User: A loop arginine stands out at this site on a protein-tyrosine-phosphatase from Pseudomonadota. What does an antibody Fv need to bind there?

Target: MFDSVLVVCAGNICRSPTGEYVLKQKLEGKNIKVSSAGLTALEGKPADATAKQIAQANGVNMDAHQGRQLTSALVAQNSVILVMEERHLNDVHAHYPEARGKTFLLGKWINNAEIPDPYRQSQEAFEHVYTLIDSACSAWQKYL

Starting design: VH: QVQLQESGPGLVKPSETLSLTCTVSGFSVSSYALHWVRQAPGKGLEWLGVIDAEGNTNYNTPFTSRLTISVDTSKNQFSLKLSSVTAADTAVYYCARENDYYFDHWGQGTLVTVSS VL: EIVLTQSPDFQSVTPKEKVTITCRASQSLFYFLHWYQQKPDQSPKLLIKHASESVSGIPSRFSGSGSGTDFTLTINSLEAEDAATYYCQQDTGGKVTFGQGTKLEIK

A model of the two together, with the target as the first chain:
Amino acid sequence: MFDSVLVVCAGNICRSPTGEYVLKQKLEGKNIKVSSAGLTALEGKPADATAKQIAQANGVNMDAHQGRQLTSALVAQNSVILVMEERHLNDVHAHYPEARGKTFLLGKWINNAEIPDPYRQSQEAFEHVYTLIDSACSAWQKYL
Amino acid sequence: QVQLQESGPGLVKPSETLSLTCTVSGFSVSSYALHWVRQAPGKGLEWLGVIDAEGNTNYNTPFTSRLTISVDTSKNQFSLKLSSVTAADTAVYYCARENDYYFDHWGQGTLVTVSS
Amino acid sequence: EIVLTQSPDFQSVTPKEKVTITCRASQSLFYFLHWYQQKPDQSPKLLIKHASESVSGIPSRFSGSGSGTDFTLTINSLEAEDAATYYCQQDTGGKVTFGQGTKLEIK
């Protein structure tokens, strides 16, 4: 039984804030805390403007988001950690051995899909990434 | 194939504006983040700034007041303007394409000398 | 600003030897560290991406390792054509920095 989920990407402005807010919306009413962090975060920065625009068009508001760095305290405080790529999984395991039993791809239940980084790319790239994140979060609902 | 080529004046007078253009082929300027990097003679690489596929820019801190990077999608070009140059701005200037946080393609570079 | 410090600044090496070059970051980069080779009067060329991933067209004698703050570029069995300056590069926090460079010369 999981009560806290941490969504992790590199910068914590594009992918993991989207995952956080989409998953929060899908888990409404389940008393599960969802938050996000970055491996190399843009500390204090809002979510990417294009990411916010795409999310808002889908009924998801990320205006309150501020980027933050992943820490051992955040790892310890969360029962599940969801990452975007296999490389993120390997890095989290190497730097936070205590996370090895609780870290998974966000895309685990959609054929282990990796979620590409749209940072600095076109609006079409951000739309594609949003679609992947939304599908991945939907698939996680029955396991959380 | 993917190519980037810098062009512009090789000589610029102190206090004037250095202006360079990078012409690209094999991809669209609107599909990739594009960077300017320079190298003073005998020195290391110095990042100047980036323009992303959406047209947003980010500049290296020492250059924020003097640097402008822009794109012309109709010509498949992006450009650099560096105002108020001094001899310290003498360098080889490279344009480069970013893929996933690294530079996968570079132009051949163009030397710009700042001298009276 | 993230500072990348390479070591050594300069190395004179014998062909066939194994050469290592290090890059130390002022804060954790995880795997977001890349290596370039620059021969005299040429533009830089990507050698290794994401700390350890190979790049198409690069000889297998080049390999990378490390994560976090300490990274290594290794040239197994150096060849004469490997005389060049080598740079590490990072792109985190929205700004790019390069290491100061390591120049390799052939004895």

Model: That arginine is R120. Every structure and outcome here reflects a model's prediction of the interface, not a lab measurement. Numbering is sequential along each chain; binder residues are marked heavy or light, and the rest are the target's. The start, our current lead, has no reliably placed pose.

User: Is binding enhanced by heavy H35->E + light F30->Q + light E53->Q?

Model: No, predicted binding is diminished. These substitutions sit in CDR-H1, CDR-L1 and CDR-L2, but neither design docks convincingly, so contacts cannot explain the drop.

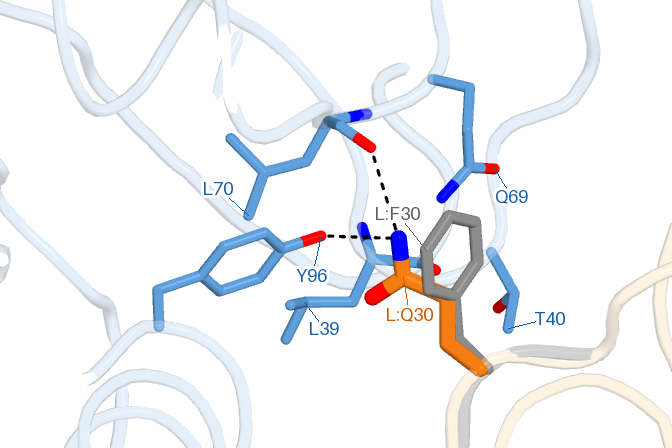
Light F30->Q near target L39, T40 and Y96, with the old binder laid onto the new pose: old side chain gray, new orange, target residues blue. Throughout, dashed lines are the polar contacts of just the one model drawn; the text goes by what most predictions agree on, which may be fewer bonds.

User: Heavy V50->D: good idea or bad idea?

Model: Bad idea; modelled binding drops. A hydrophobic CDR-H2 side chain becomes charged, which could be costly to bury, though the pose remains uncertain.

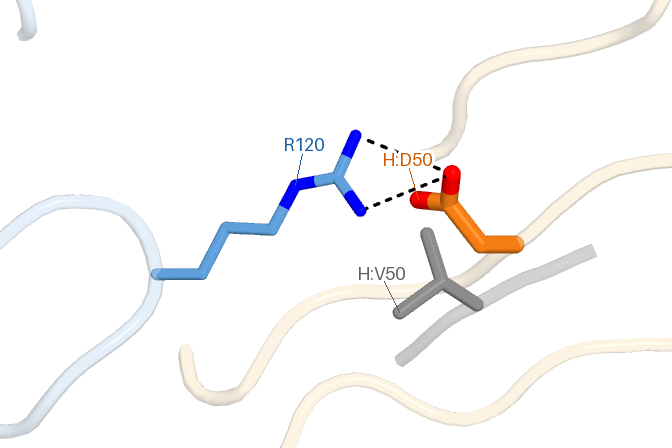
Heavy V50->D beside target R120.

User: In which direction does heavy D52->Q + light L29->T + light F30->M push binding?

Model: Downward, in the prediction. CDR-H2 loses a charge and CDR-L1 some hydrophobic bulk, with no settled pose to show which matters.

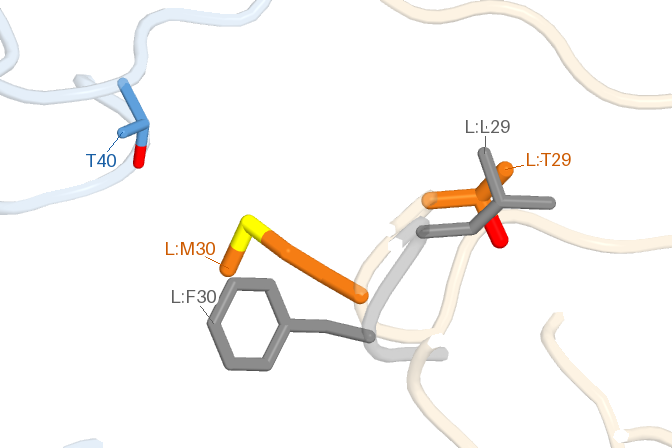
Light F30->M and light L29->T near target T40, with the old binder laid onto the new pose.

User: Is light F30->Q alone worse than the current lead?

Model: Yes, it is predicted to be worse. The placement is still unclear, but this single substitution suggests that the position prefers an aromatic ring to a polar amide.

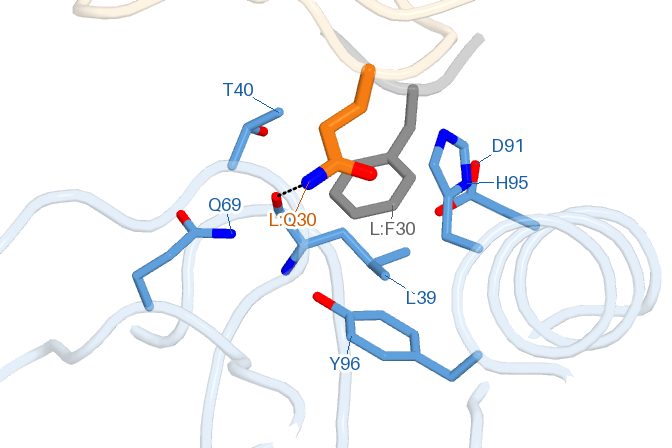
Light F30->Q among target L39, D91, H95 and Y96.

User: Does heavy D52->Y + light L29->N + light F30->N enhance binding?

Model: No, computed binding is diminished. This mutant also swaps the CDR-L1 ring for an amide, but it has no dependable pose and no substitution can be singled out. The start remains the current lead.

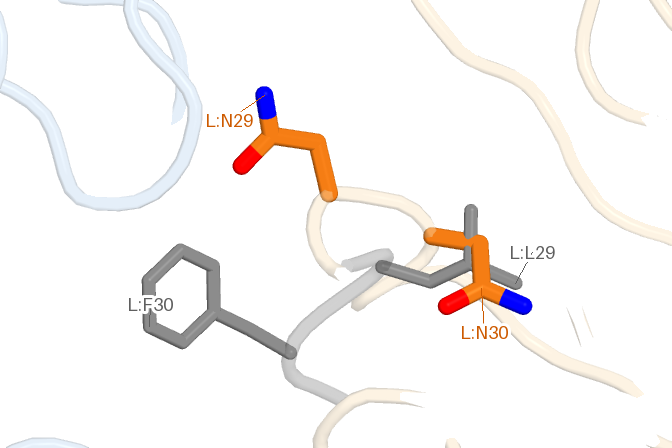
Light F30->N and light L29->N, with the old binder laid onto the new pose.

User: Is light G93->K a good idea or a bad one?

Model: A good one; predicted affinity rises sharply, and this becomes the current lead. The complex now has a well-defined pose. Where glycine offers no side chain, the CDR-L3 lysine rests against T40 and hydrogen-bonds to Q69 and the backbone of A41. Its long stem and terminal amine plausibly anchor the binder on these loops.

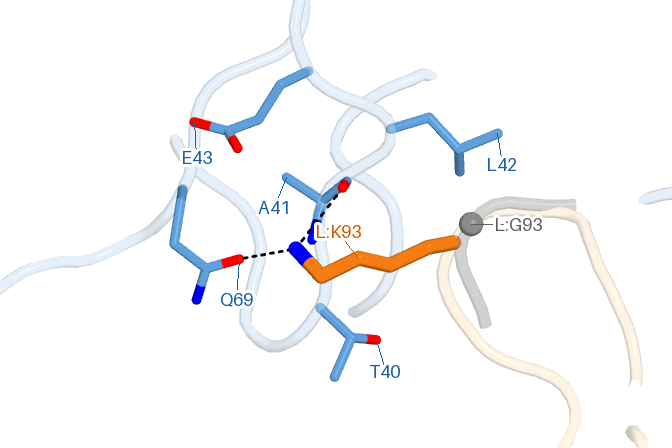
Light G93->K beside target T40, A41 and Q69.

User: Which way does light F32->Q + light S52->N + light K93->G push binding?

Model: Downward, by the model. Light F32 sits against A10, whereas glutamine only grazes A10 and T40. Light 52 makes no lasting contact either way. Glycine at light 93 gives up the lysine's packing and hydrogen bonds and merely brushes L42. Either loss could contribute.

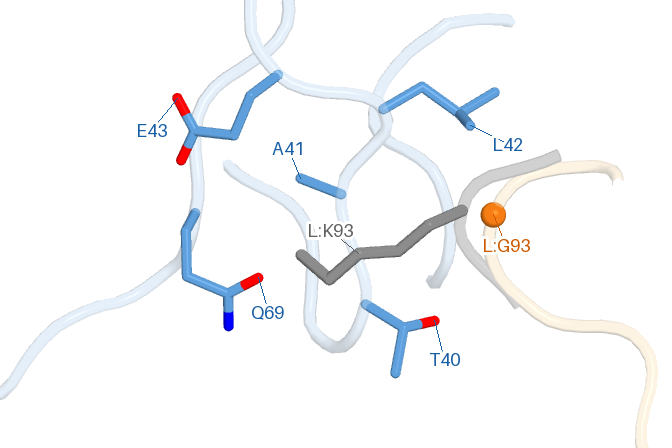
Light K93->G near target T40, A41, L42 and Q69.

User: Is light S52->N by itself worse than the current lead?

Model: No, their predicted binding is comparable. Neither side chain at this CDR-L2 position engages the target steadily, so the previous drop probably comes from the other substitutions. Heavy E54 loses its hold on T50 at no evident cost. The current lead stays.

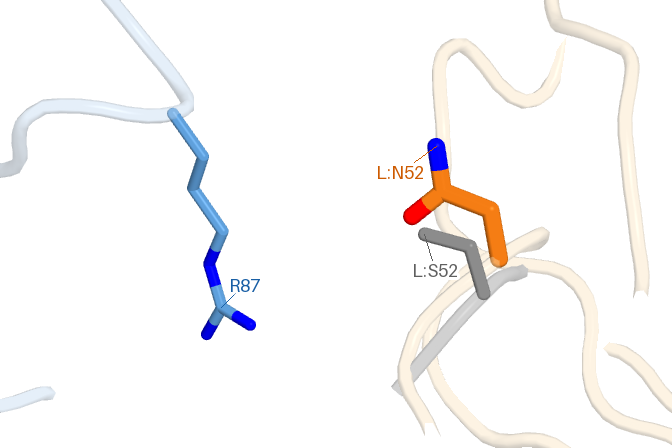
Light S52->N with target R87.

User: Is binding enhanced by heavy A33->Y + heavy A53->M + light Y31->W?

Model: No, it is predicted to be greatly diminished. In the current lead, heavy A33 lies against R120, while heavy A53 touches Q121 and bonds backbone to backbone with R120. Light Y31 fits against target R87, H88 and D91, hydrogen-bonding to H88. With larger side chains at all three, the pose becomes unreliable. Crowding is a plausible cause, but its location is unresolved.

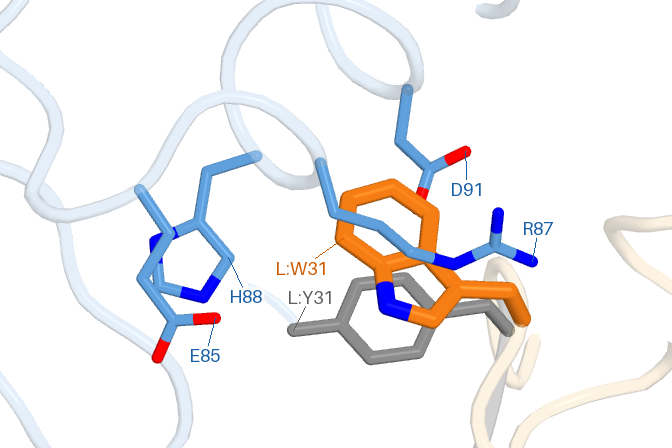
Light Y31->W near target R87, H88 and D91, with the mutant laid onto the earlier design's pose.

User: Light D91->S: good or bad for binding?

Model: Bad; modelled binding drops steeply. This CDR-L3 aspartate forms a salt bridge with R120, and with neutral serine the binder has no clear placement. Pairing the arginine's charge appears central to the interface.

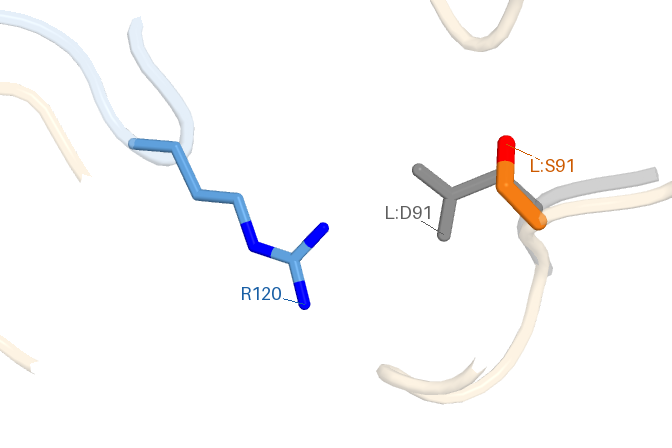
Light D91->S beside target R120.

User: Where does heavy A33->G + heavy E54->S + light F30->W push binding?

Model: Upward, in the prediction, and all three enter the current lead. Light W30 keeps phenylalanine's contacts with target L39, D91, H95 and Y96, reaches V92 and hydrogen-bonds to the L39 backbone, as its ring NH allows. Heavy G33 trades packing against R120 for a backbone-to-backbone hydrogen bond. Heavy S54 keeps a hydrogen bond to T50 without glutamate's packing. Elsewhere, heavy E98 settles against R120 and light K93 loses its Q69 bond. This mutant alone cannot apportion the credit.

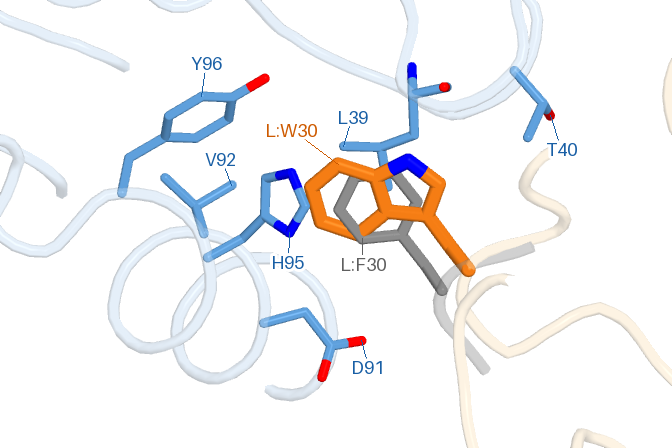
Light F30->W among target L39, V92, H95 and Y96.

User: Is heavy S30->T worse than the current lead?

Model: No, they are computed to be comparable. Both residues only skim S122 from CDR-H1, so the extra methyl seems to have little to meet. Light K93 regains its Q69 bond, but the substitution is not kept.

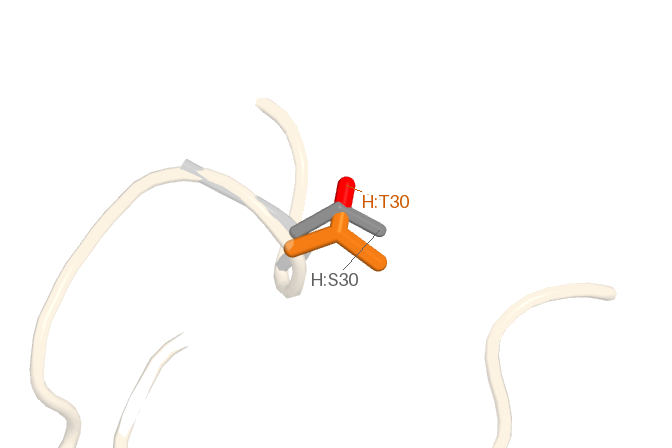
Heavy S30->T, with no target residue close enough to draw.

User: Does light K93->G alone enhance binding?

Model: No, expected binding is diminished. Lysine lies along T40 and A41 and bonds to the A41 backbone, while glycine just grazes L42. The lysine therefore seems useful even without its Q69 bond.

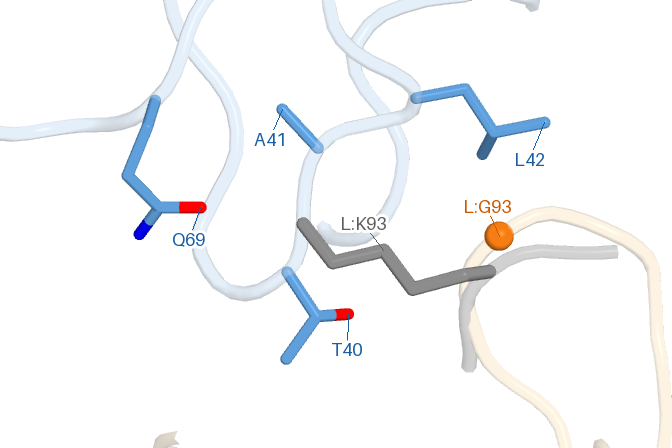
Light K93->G beside target T40, A41 and L42.

User: Heavy D52->S: good idea or bad?

Model: Neither, really; predicted binding holds steady. Both residues lean on R120, suggesting that this position needs no charge. The light K93 bond to Q69 returns and the heavy S54 bond to T50 goes. The current lead is unchanged.

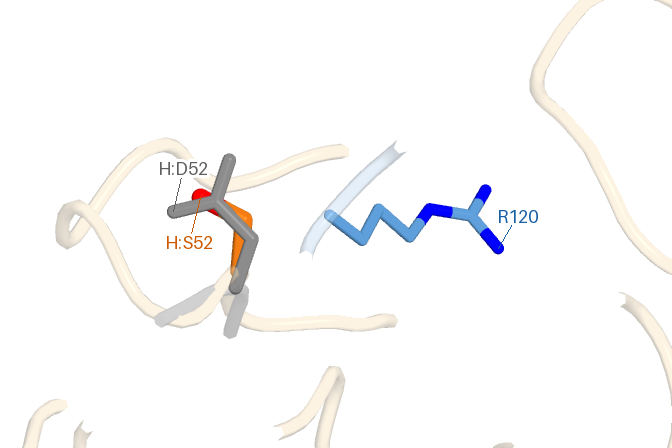
Heavy D52->S beside target R120.

User: In which direction does light S28->Y push binding?

Model: Upward, as modelled, making this the current lead. Serine scarcely reaches T40, whereas tyrosine extends from CDR-L1 to pack against and hydrogen-bond with H95 on the target's helix. Light Y31 also gains a hydrogen bond to R87. These gains apparently outweigh light K93's lost packing against T40 and A41.

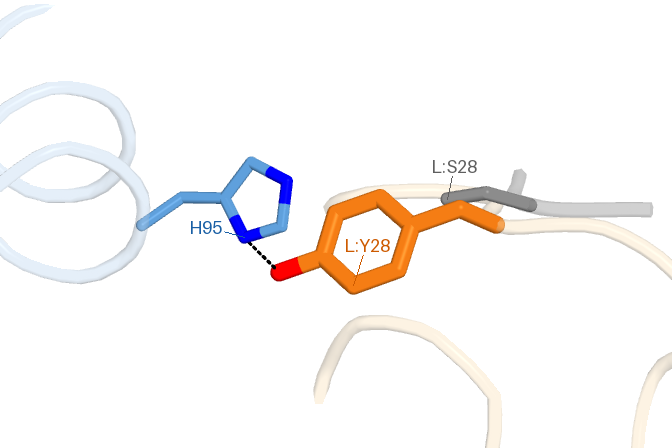
Light S28->Y beside target H95.

User: Is light W30->F worse than the current lead?

Model: Yes, far worse in the prediction. Phenylalanine touches target L39, T40, D91 and H95, but loses L70, V92, Y96 and the hydrogen bond to the L39 backbone. New packing of light Y31 against target D91 does not compensate. This isolates tryptophan's value, probably owed to both its larger ring and its NH.

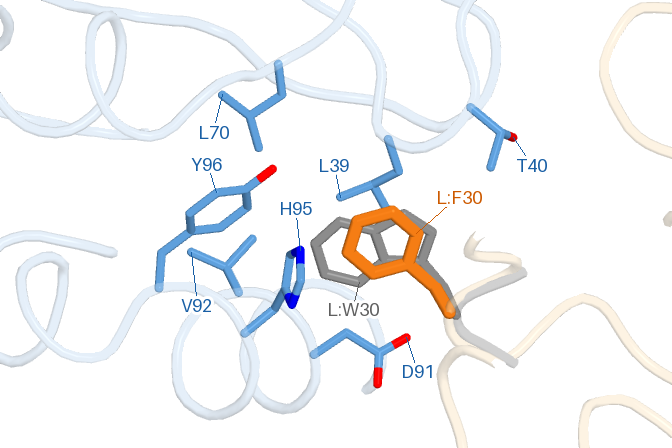
Light W30->F among target L39, L70, V92 and Y96.

User: Which design ranks best overall, and what does this target want?

Model: The best carries heavy A33->G + heavy E54->S + light S28->Y + light F30->W + light G93->K. It has a confidently modelled interface and is predicted to bind far better than the start.

Its sequence: VH: QVQLQESGPGLVKPSETLSLTCTVSGFSVSSYGLHWVRQAPGKGLEWLGVIDASGNTNYNTPFTSRLTISVDTSKNQFSLKLSSVTAADTAVYYCARENDYYFDHWGQGTLVTVSS VL: EIVLTQSPDFQSVTPKEKVTITCRASQYLWYFLHWYQQKPDQSPKLLIKHASESVSGIPSRFSGSGSGTDFTLTINSLEAEDAATYYCQQDTKGKVTFGQGTKLEIK

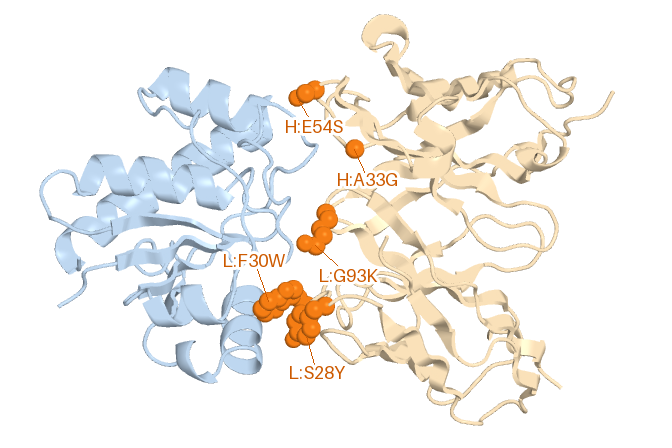
The whole final complex, target pale blue and binder pale orange, with side chains that differ from the start as orange spheres.

The predictions favor surrounding R120 with salt bridges from light D91 and heavy E98 and backbone hydrogen bonds from small residues at heavy 33 and 53. They favor tryptophan at light 30, between the L39 loop and the helix bearing H95, tyrosine at light 28 against H95, and lysine at light 93 reaching the A41 backbone. Light Y31, light H50, light E53 and heavy D100 engage R87, and heavy Y101 meets D117 and Y119, though no mutant isolates these.

The modest changes at heavy 30, heavy 52 and light 52 make little predicted difference. The predictions argue against removing the acid at light 91, shrinking light 30 or 93, putting aspartate at heavy 50, or enlarging heavy 33, heavy 53 and light 31 together.